# Swapping side chains on a minibinder for a DUF5655 protein

The target is a bacterial protein containing a DUF5655 domain. Its binding site spans several beta strands and their loops, where hydrophobic side chains sit among many charged ones.

Target sequence: MLRDRPPAVIEVYRAIESFINNLGKVETVARDRYVLFRSRRIFVDLSIMQDAVRLVIHLGRRVDNPAFIKIVADSKQVSHVVKITSLAEVKQFEPLLTEAYTFSLG

Starting binder, 67 residues: DDELFSDVRIIFNIMAFMAIEYGTKLTVAGVLSDVKEVFPELSDKELKDILKLLKEKLEEFKKYYGQ

Predicted complex (target, then binder):
């Protein structure tokens, strides 16, 4: 998954992974082109693109933020898609990553 | 059950994104293979319901992106 990616994108991914793994007991399911973060259920998934990390945050509510390029609701959750390109953006979304983890527990 | 189907939809949507971005094939069998990685012990009822869901989502995907 991390092969042939710019160091800046890898650093963004590693910051997200590190933050999420410190939230609690989290199962990381890494596939060739994407990663799932799962507790009781999947609460975050991501893909490493050439110039960004495509991050999807699964919440129990809709969050209106212009950074979200797509928001998809179903009967259980609202999925928010954002492309992250910097550590500052990772920091900006840490509260929502925490909320997603908490929501996934139940 | 709602959590299972929520996760299945998420996995499908990821693989649909991959098909668009990287030109990979999107098939029911391929998505089910990844679903089984997350849920290694599916009952017959769960498997039947998942296959129905994946077939429906794949038909929707083909309709939207099959032009």
């Amino acid at each position: 998954m991390l092969r042939d990616r710019p160091p800046a994108v890898i650093e963004v991914y590693r910051a997200i992974e590190s933050f999420i793994n410190n939230l609690g007991k989290v199962e990381t399911v890494a596939r060739d082109r994407y990663v799932l973060f799962r507790s009781r259920r999947i609460f975050v998934d991501l893909s490493i693109m050439q110039d960004a990390v495509r991050l999807v945050i699964h919440l129990g509510r809709r969050v209106d933020n212009p950074a979200f390029i797509k928001i998809v609701a179903d009967s259980k959750q609202v999925s928010h898609v954002v492309k992250i390109t910097s550590l500052a953006e990772v920091k900006q979304f840490e509260p929502l990553l925490t909320e997603a983890y908490t929501f996934s527990l139940g | 059950d709602d959590e299972l189907f929520s996760d299945v939809r998420i996995i499908f949507n990821i693989m649909a994104f991959m098909a668009i971005e990287y030109g990979t094939k999107l098939t029911v069998a391929g998505v089910l293979s990844d679903v089984k990685e997350v849920f290694p012990e599916l009952s017959d009822k769960e498997l039947k319901d998942i296959l129905k869901l994946l077939k429906e989502k794949l038909e929707e995907f083909k309709k939207y992106y099959g032009q």

All structures and binding outcomes here were computed, and none was measured. Each round applied its swaps to the baseline, the best design up to that point.

## The first helix and its neighbours

In round 1, if the binder's isoleucine 11 went to tyrosine, isoleucine 14 to glutamate and valine 38 to isoleucine, predicted binding was much poorer. Tyr11 left the target's Leu36 and Ile42 for its Tyr34. Glu14 formed a salt bridge with target Arg54 but sat near Asp45, which probably repelled it. Ile38 touched target Val29 and Arg31.

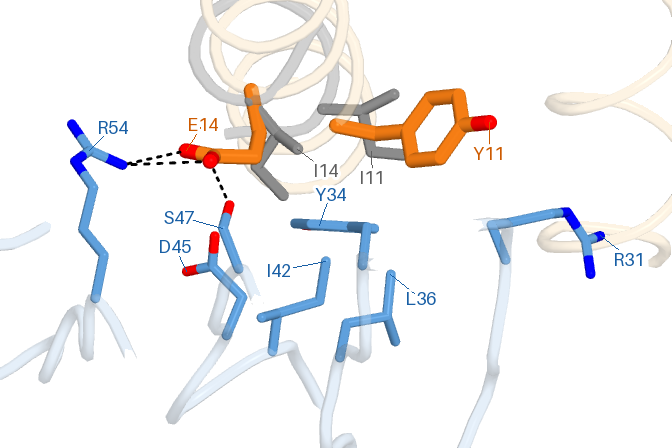
Isoleucine 11 to tyrosine and isoleucine 14 to glutamate near target Tyr34, Leu36, Ile42 and Asp45, with old side chains gray, new ones orange and target residues blue. Dashes in these pictures mark polar contacts in a single prediction; some don't hold up in repeat predictions, and the text doesn't count them.

Against the baseline, round 2's glutamate 3 to lysine and aspartate 7 to serine sharply lowered predicted affinity. The original acids had paired with the target's Arg40 and Arg38. Lys3 now faced a like charge, and Ser7 only touched target Ile42. This arginine-rich edge seemed to prefer negative partners.

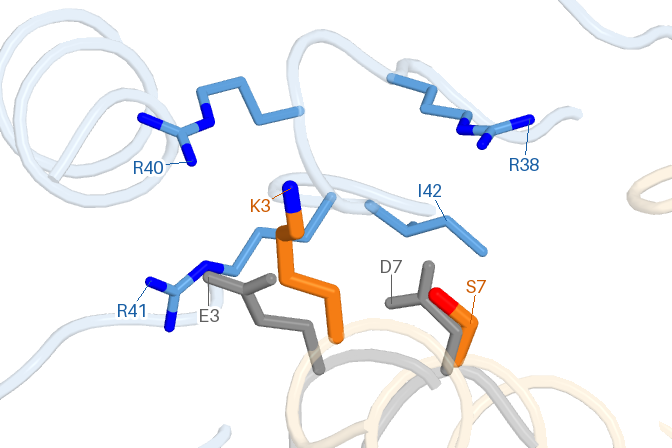
Glutamate 3 to lysine and aspartate 7 to serine beside target Arg38, Arg40 and Arg41.

So, round 3's variant, isoleucine 10 to tyrosine with isoleucine 14 to alanine, versus the baseline: it was predicted to bind far more weakly. Tyr10 stayed against target Ile42 and His58 and added a hydrogen bond to Gln77. Ala14 kept target Tyr34 but lost Asp45, perhaps leaving a gap.

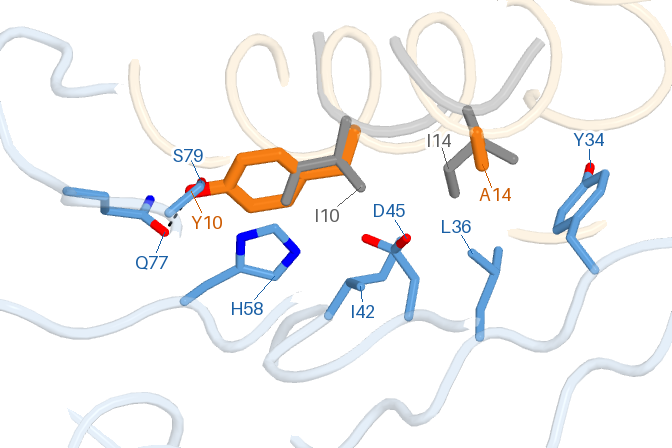
Isoleucine 10 to tyrosine and isoleucine 14 to alanine near target Tyr34, Asp45, His58 and Gln77.

Note on round 4, isoleucine 11 to methionine and valine 38 to arginine: predicted binding went down. Met11 lost target Leu36 and only grazed Ile42, while the new arginine put positive charge beside the target's own Arg38. Either could have hurt.

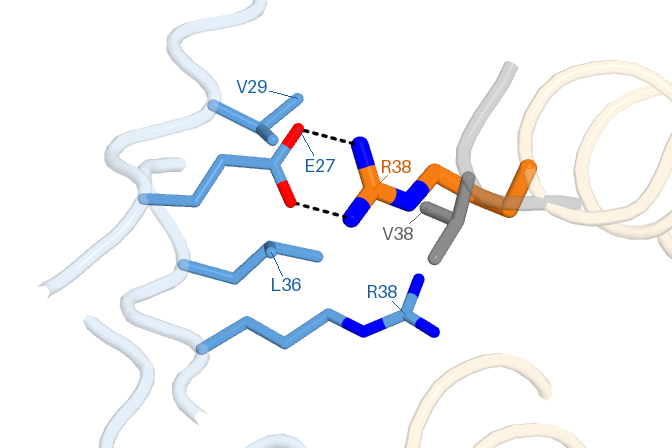
Valine 38 to arginine beside target Arg38.

In round 5, if arginine 9 went to asparagine, isoleucine 10 to valine and valine 38 to alanine, predicted binding was comparable. Asn9 hydrogen-bonded to target Asp74, where arginine had made no steady contact. Val10 still lay against target Ile42 and His58, and Ala38 bonded to Arg38 through the backbone. Smaller side chains seemed acceptable here.

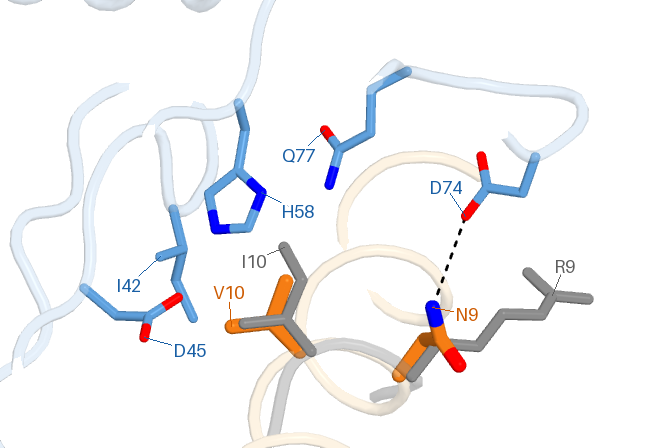
Arginine 9 to asparagine and isoleucine 10 to valine near target Ile42, His58 and Asp74.

## The second helix and the central strands

Relative to the baseline, round 6's isoleucine 14 to valine and glutamate 37 to tyrosine raised predicted affinity, and this became the new baseline. Val14 preserved the contacts with target Tyr34 and Asp45. Tyr37 settled against target Val29 and Arg31, which glutamate had only brushed. Its broad ring may have covered them better, though neither swap was tried alone. Binder Asp7 lost its salt bridge to target Arg38, so that pairing looked dispensable.

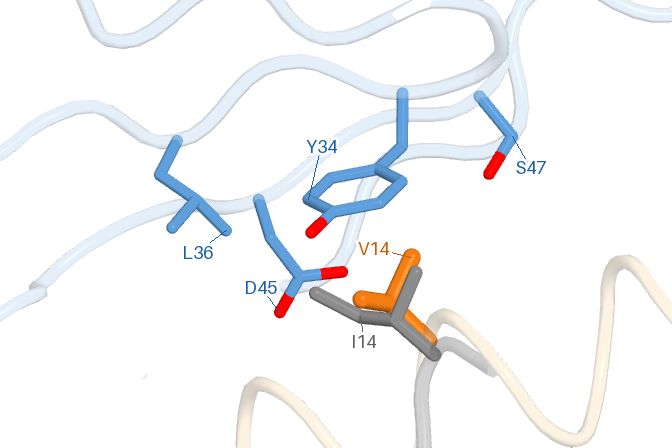
Isoleucine 14 to valine near target Tyr34 and Asp45.

Round 7's variant, aspartate 7 to phenylalanine, tyrosine 22 to aspartate and valine 38 to tyrosine, was predicted to bind far more weakly. The original residues had engaged target Arg41 and Ile42, Arg5 and Arg33, and Arg38, respectively. The variant could not be placed reliably, so its contacts offered no explanation.

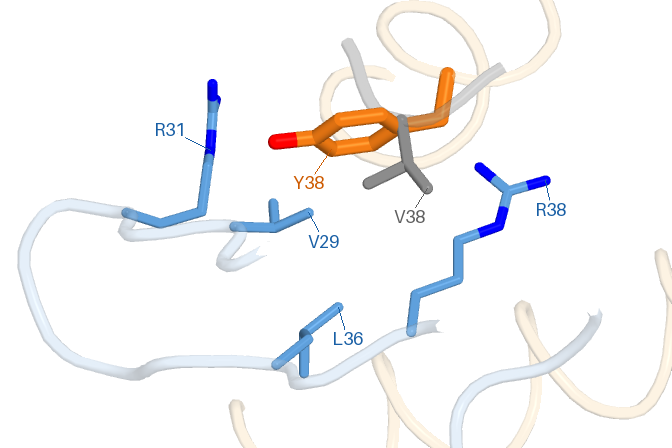
Valine 38 to tyrosine near target Leu36 and Arg38.

Note on round 8, glutamate 21 to aspartate and phenylalanine 39 to tyrosine: predicted binding stayed put. Either acid only skimmed target Met49. Tyr39 traded packing against target Arg38 for a hydrogen bond, apparently an even exchange.

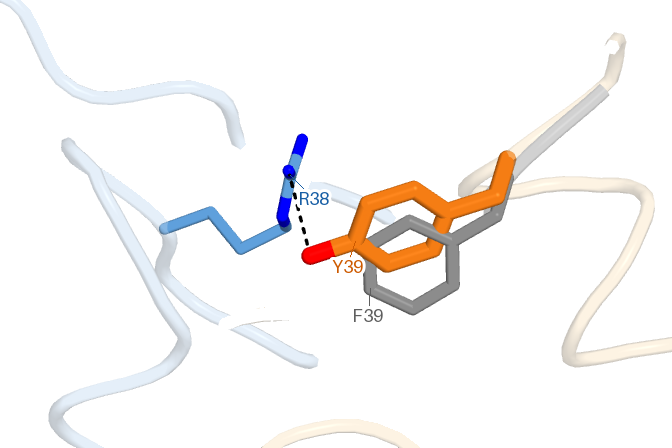
Phenylalanine 39 to tyrosine beside target Arg38.

In round 9, if isoleucine 10 went to asparagine and isoleucine 11 to valine, binding was expected to be comparable. Asn10 lost target Ile42 but kept His58 and hydrogen-bonded to Gln77. Val11 lightly touched target Leu36 and Ile42. The new bond may have offset the thinner packing.

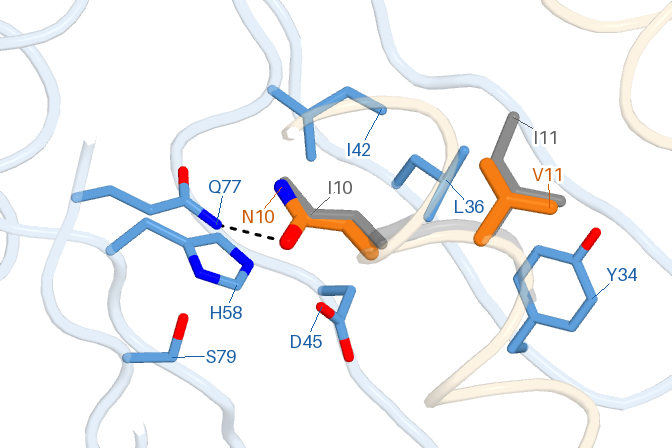
Isoleucine 10 to asparagine and isoleucine 11 to valine near target Leu36, Ile42, His58 and Gln77.

## Both ends of the first helix

Compared with the baseline, round 10's glutamate 3 to tyrosine and aspartate 7 to phenylalanine greatly lowered predicted affinity. No trustworthy bound structure emerged. The acids had provided a salt bridge to target Arg40 and a hydrogen bond to the Ile42 backbone, and losing both plausibly mattered.

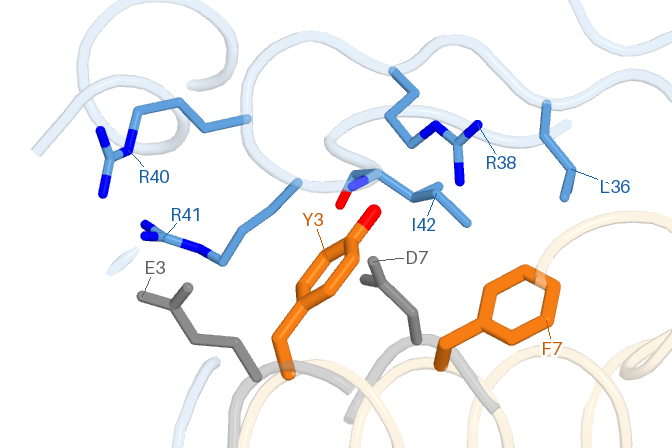
Glutamate 3 to tyrosine and aspartate 7 to phenylalanine near target Arg40, Arg41 and Ile42.

So, round 11's variant, aspartate 2 to glutamate, methionine 18 to asparagine and tyrosine 22 to arginine: it was predicted to bind tighter, and became the baseline. Glu2 stayed against target Lys76. Where methionine had simply rested on target Arg33, Asn18 hydrogen-bonded to that residue's backbone and to Ser47 and Arg54. Arg22 lost a hydrogen bond to target Arg5 and put positive charge near it and Arg33. Asn18's polar network was the likeliest benefit, but was never isolated.

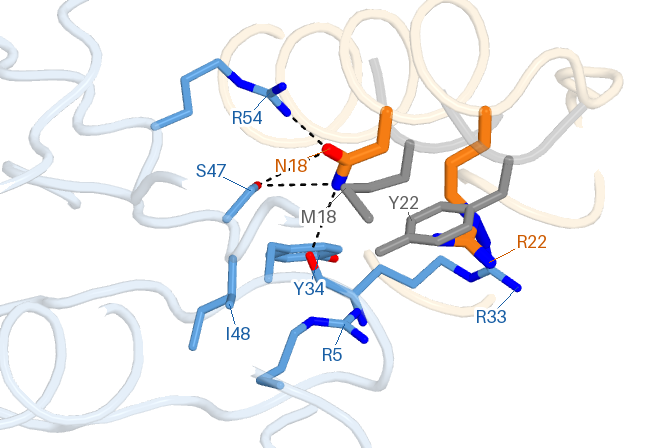
Methionine 18 to asparagine and tyrosine 22 to arginine near target Arg5, Arg33, Ser47 and Arg54.

Note on round 12, arginine 9 to lysine, isoleucine 10 to glutamine and isoleucine 11 to threonine: predicted binding fell steeply. The baseline's Arg9 had paired with target Asp74, and its isoleucines had flanked Ile42. The variant's placement was uncertain, but making both hydrophobic positions polar may have been too much.

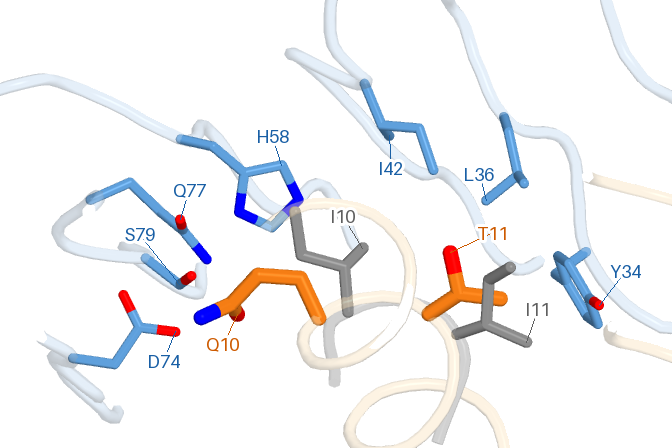
Isoleucine 10 to glutamine and isoleucine 11 to threonine near target Leu36, Ile42 and His58, with the variant laid onto the earlier design's pose.

## Around the target's Arg54 and Asp74

In round 13, if isoleucine 10 went to valine, phenylalanine 17 to methionine and leucine 47 to isoleucine, predicted binding was comparable. Val10 kept target Ile42 and His58. Met17 kept target Arg54 and Val81 but lost Lys70, suggesting the ring was optional. Binder position 47 made no steady contact either way.

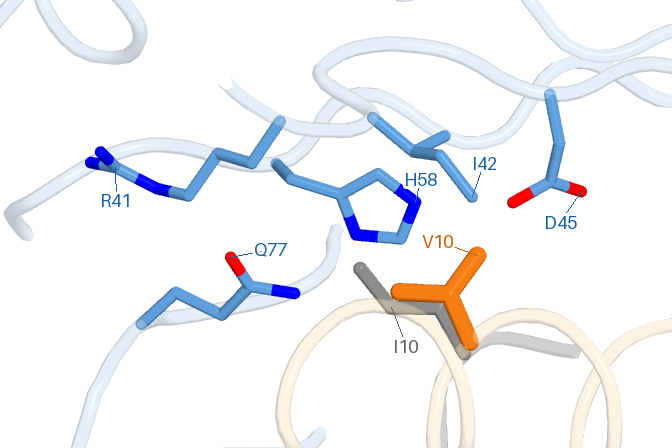
Isoleucine 10 to valine near target Ile42, Asp45 and His58.

Against the baseline, round 14's glutamate 2 to leucine, glutamate 21 to asparagine and aspartate 34 to glutamate lowered predicted affinity. Leu2 scarcely reached target Lys76, and Asn21 lost the salt bridge to Arg54. Glu34 preserved the bonds to target Arg31 and Tyr34, so the removed negative charges were the likelier cause.

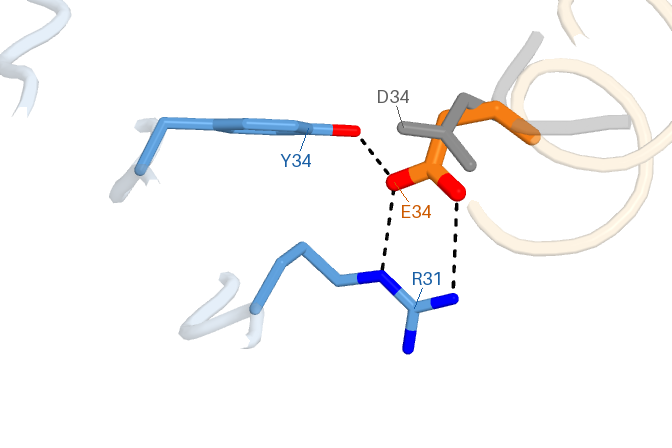
Aspartate 34 to glutamate beside target Arg31 and Tyr34.

Round 15's variant, isoleucine 10 to valine, phenylalanine 17 to methionine and glutamate 21 to aspartate, was predicted to bind about as well as the baseline. Val10 again held target Ile42 and His58, while Met17 retained only Arg54. Asp21 lost its salt bridge to that arginine, so keeping the charge perhaps mattered more than the exact pairing.

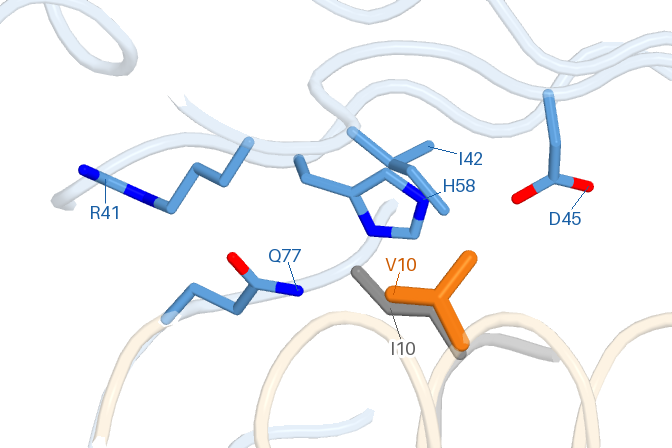
Isoleucine 10 to valine near target Ile42, His58 and Gln77.

Note on round 16, serine 6 to glutamine, phenylalanine 17 to methionine and glutamate 21 to aspartate: predicted binding held level. Gln6 lost serine's contacts with target Lys76 and Gln77 but still hydrogen-bonded to Arg41 and Asp74, the latter through its backbone. Met17 and Asp21 both engaged target Arg54, apparently preserving enough of the interface.

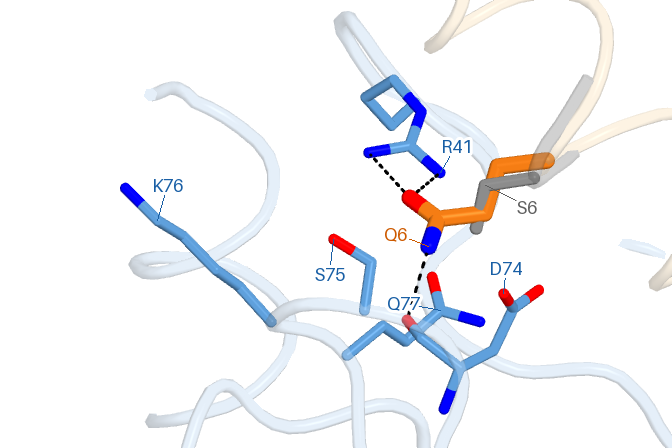
Serine 6 to glutamine near target Arg41, Asp74, Lys76 and Gln77.

## The whole interface

The best design came from round 11 and was predicted to bind far better than the start, with a confidently modelled interface. It carried Val14 and Tyr37 from round 6, plus Glu2, Asn18 and Arg22.

Final sequence: DEELFSDVRIIFNVMAFNAIERGTKLTVAGVLSDVKYVFPELSDKELKDILKLLKEKLEEFKKYYGQ

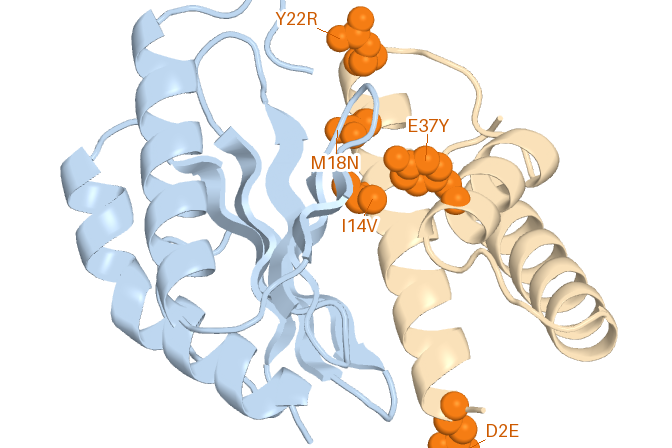
The final complex, target pale blue and binder pale orange, with side chains that differ from the start as orange spheres.

Swaps always came in groups, so preferences at single positions remain inferences. The predictions favored a compact hydrophobic centre: binder Ile11 against target Leu36 and Ile42, Val14 against Tyr34 and Asp45, and isoleucine or valine at binder position 10, where asparagine was also tolerated. Beside it, they favored Asn18 bonding to target Arg33, Ser47 and Arg54, and Tyr37 covering Val29 and Arg31.

Around the rim, they favored acids at binder positions 2, 3, 7, 21 and 34, facing the target's arginines and Lys76. Binder positions 6, 17 and 39 allowed some variation. The changes to avoid were those seen in designs with weaker predicted binding: removing the acids at 3 and 7, tyrosine at 10 or 11, methionine at 11, polar residues at both 10 and 11, glutamate or alanine at 14, and arginine or tyrosine at 38.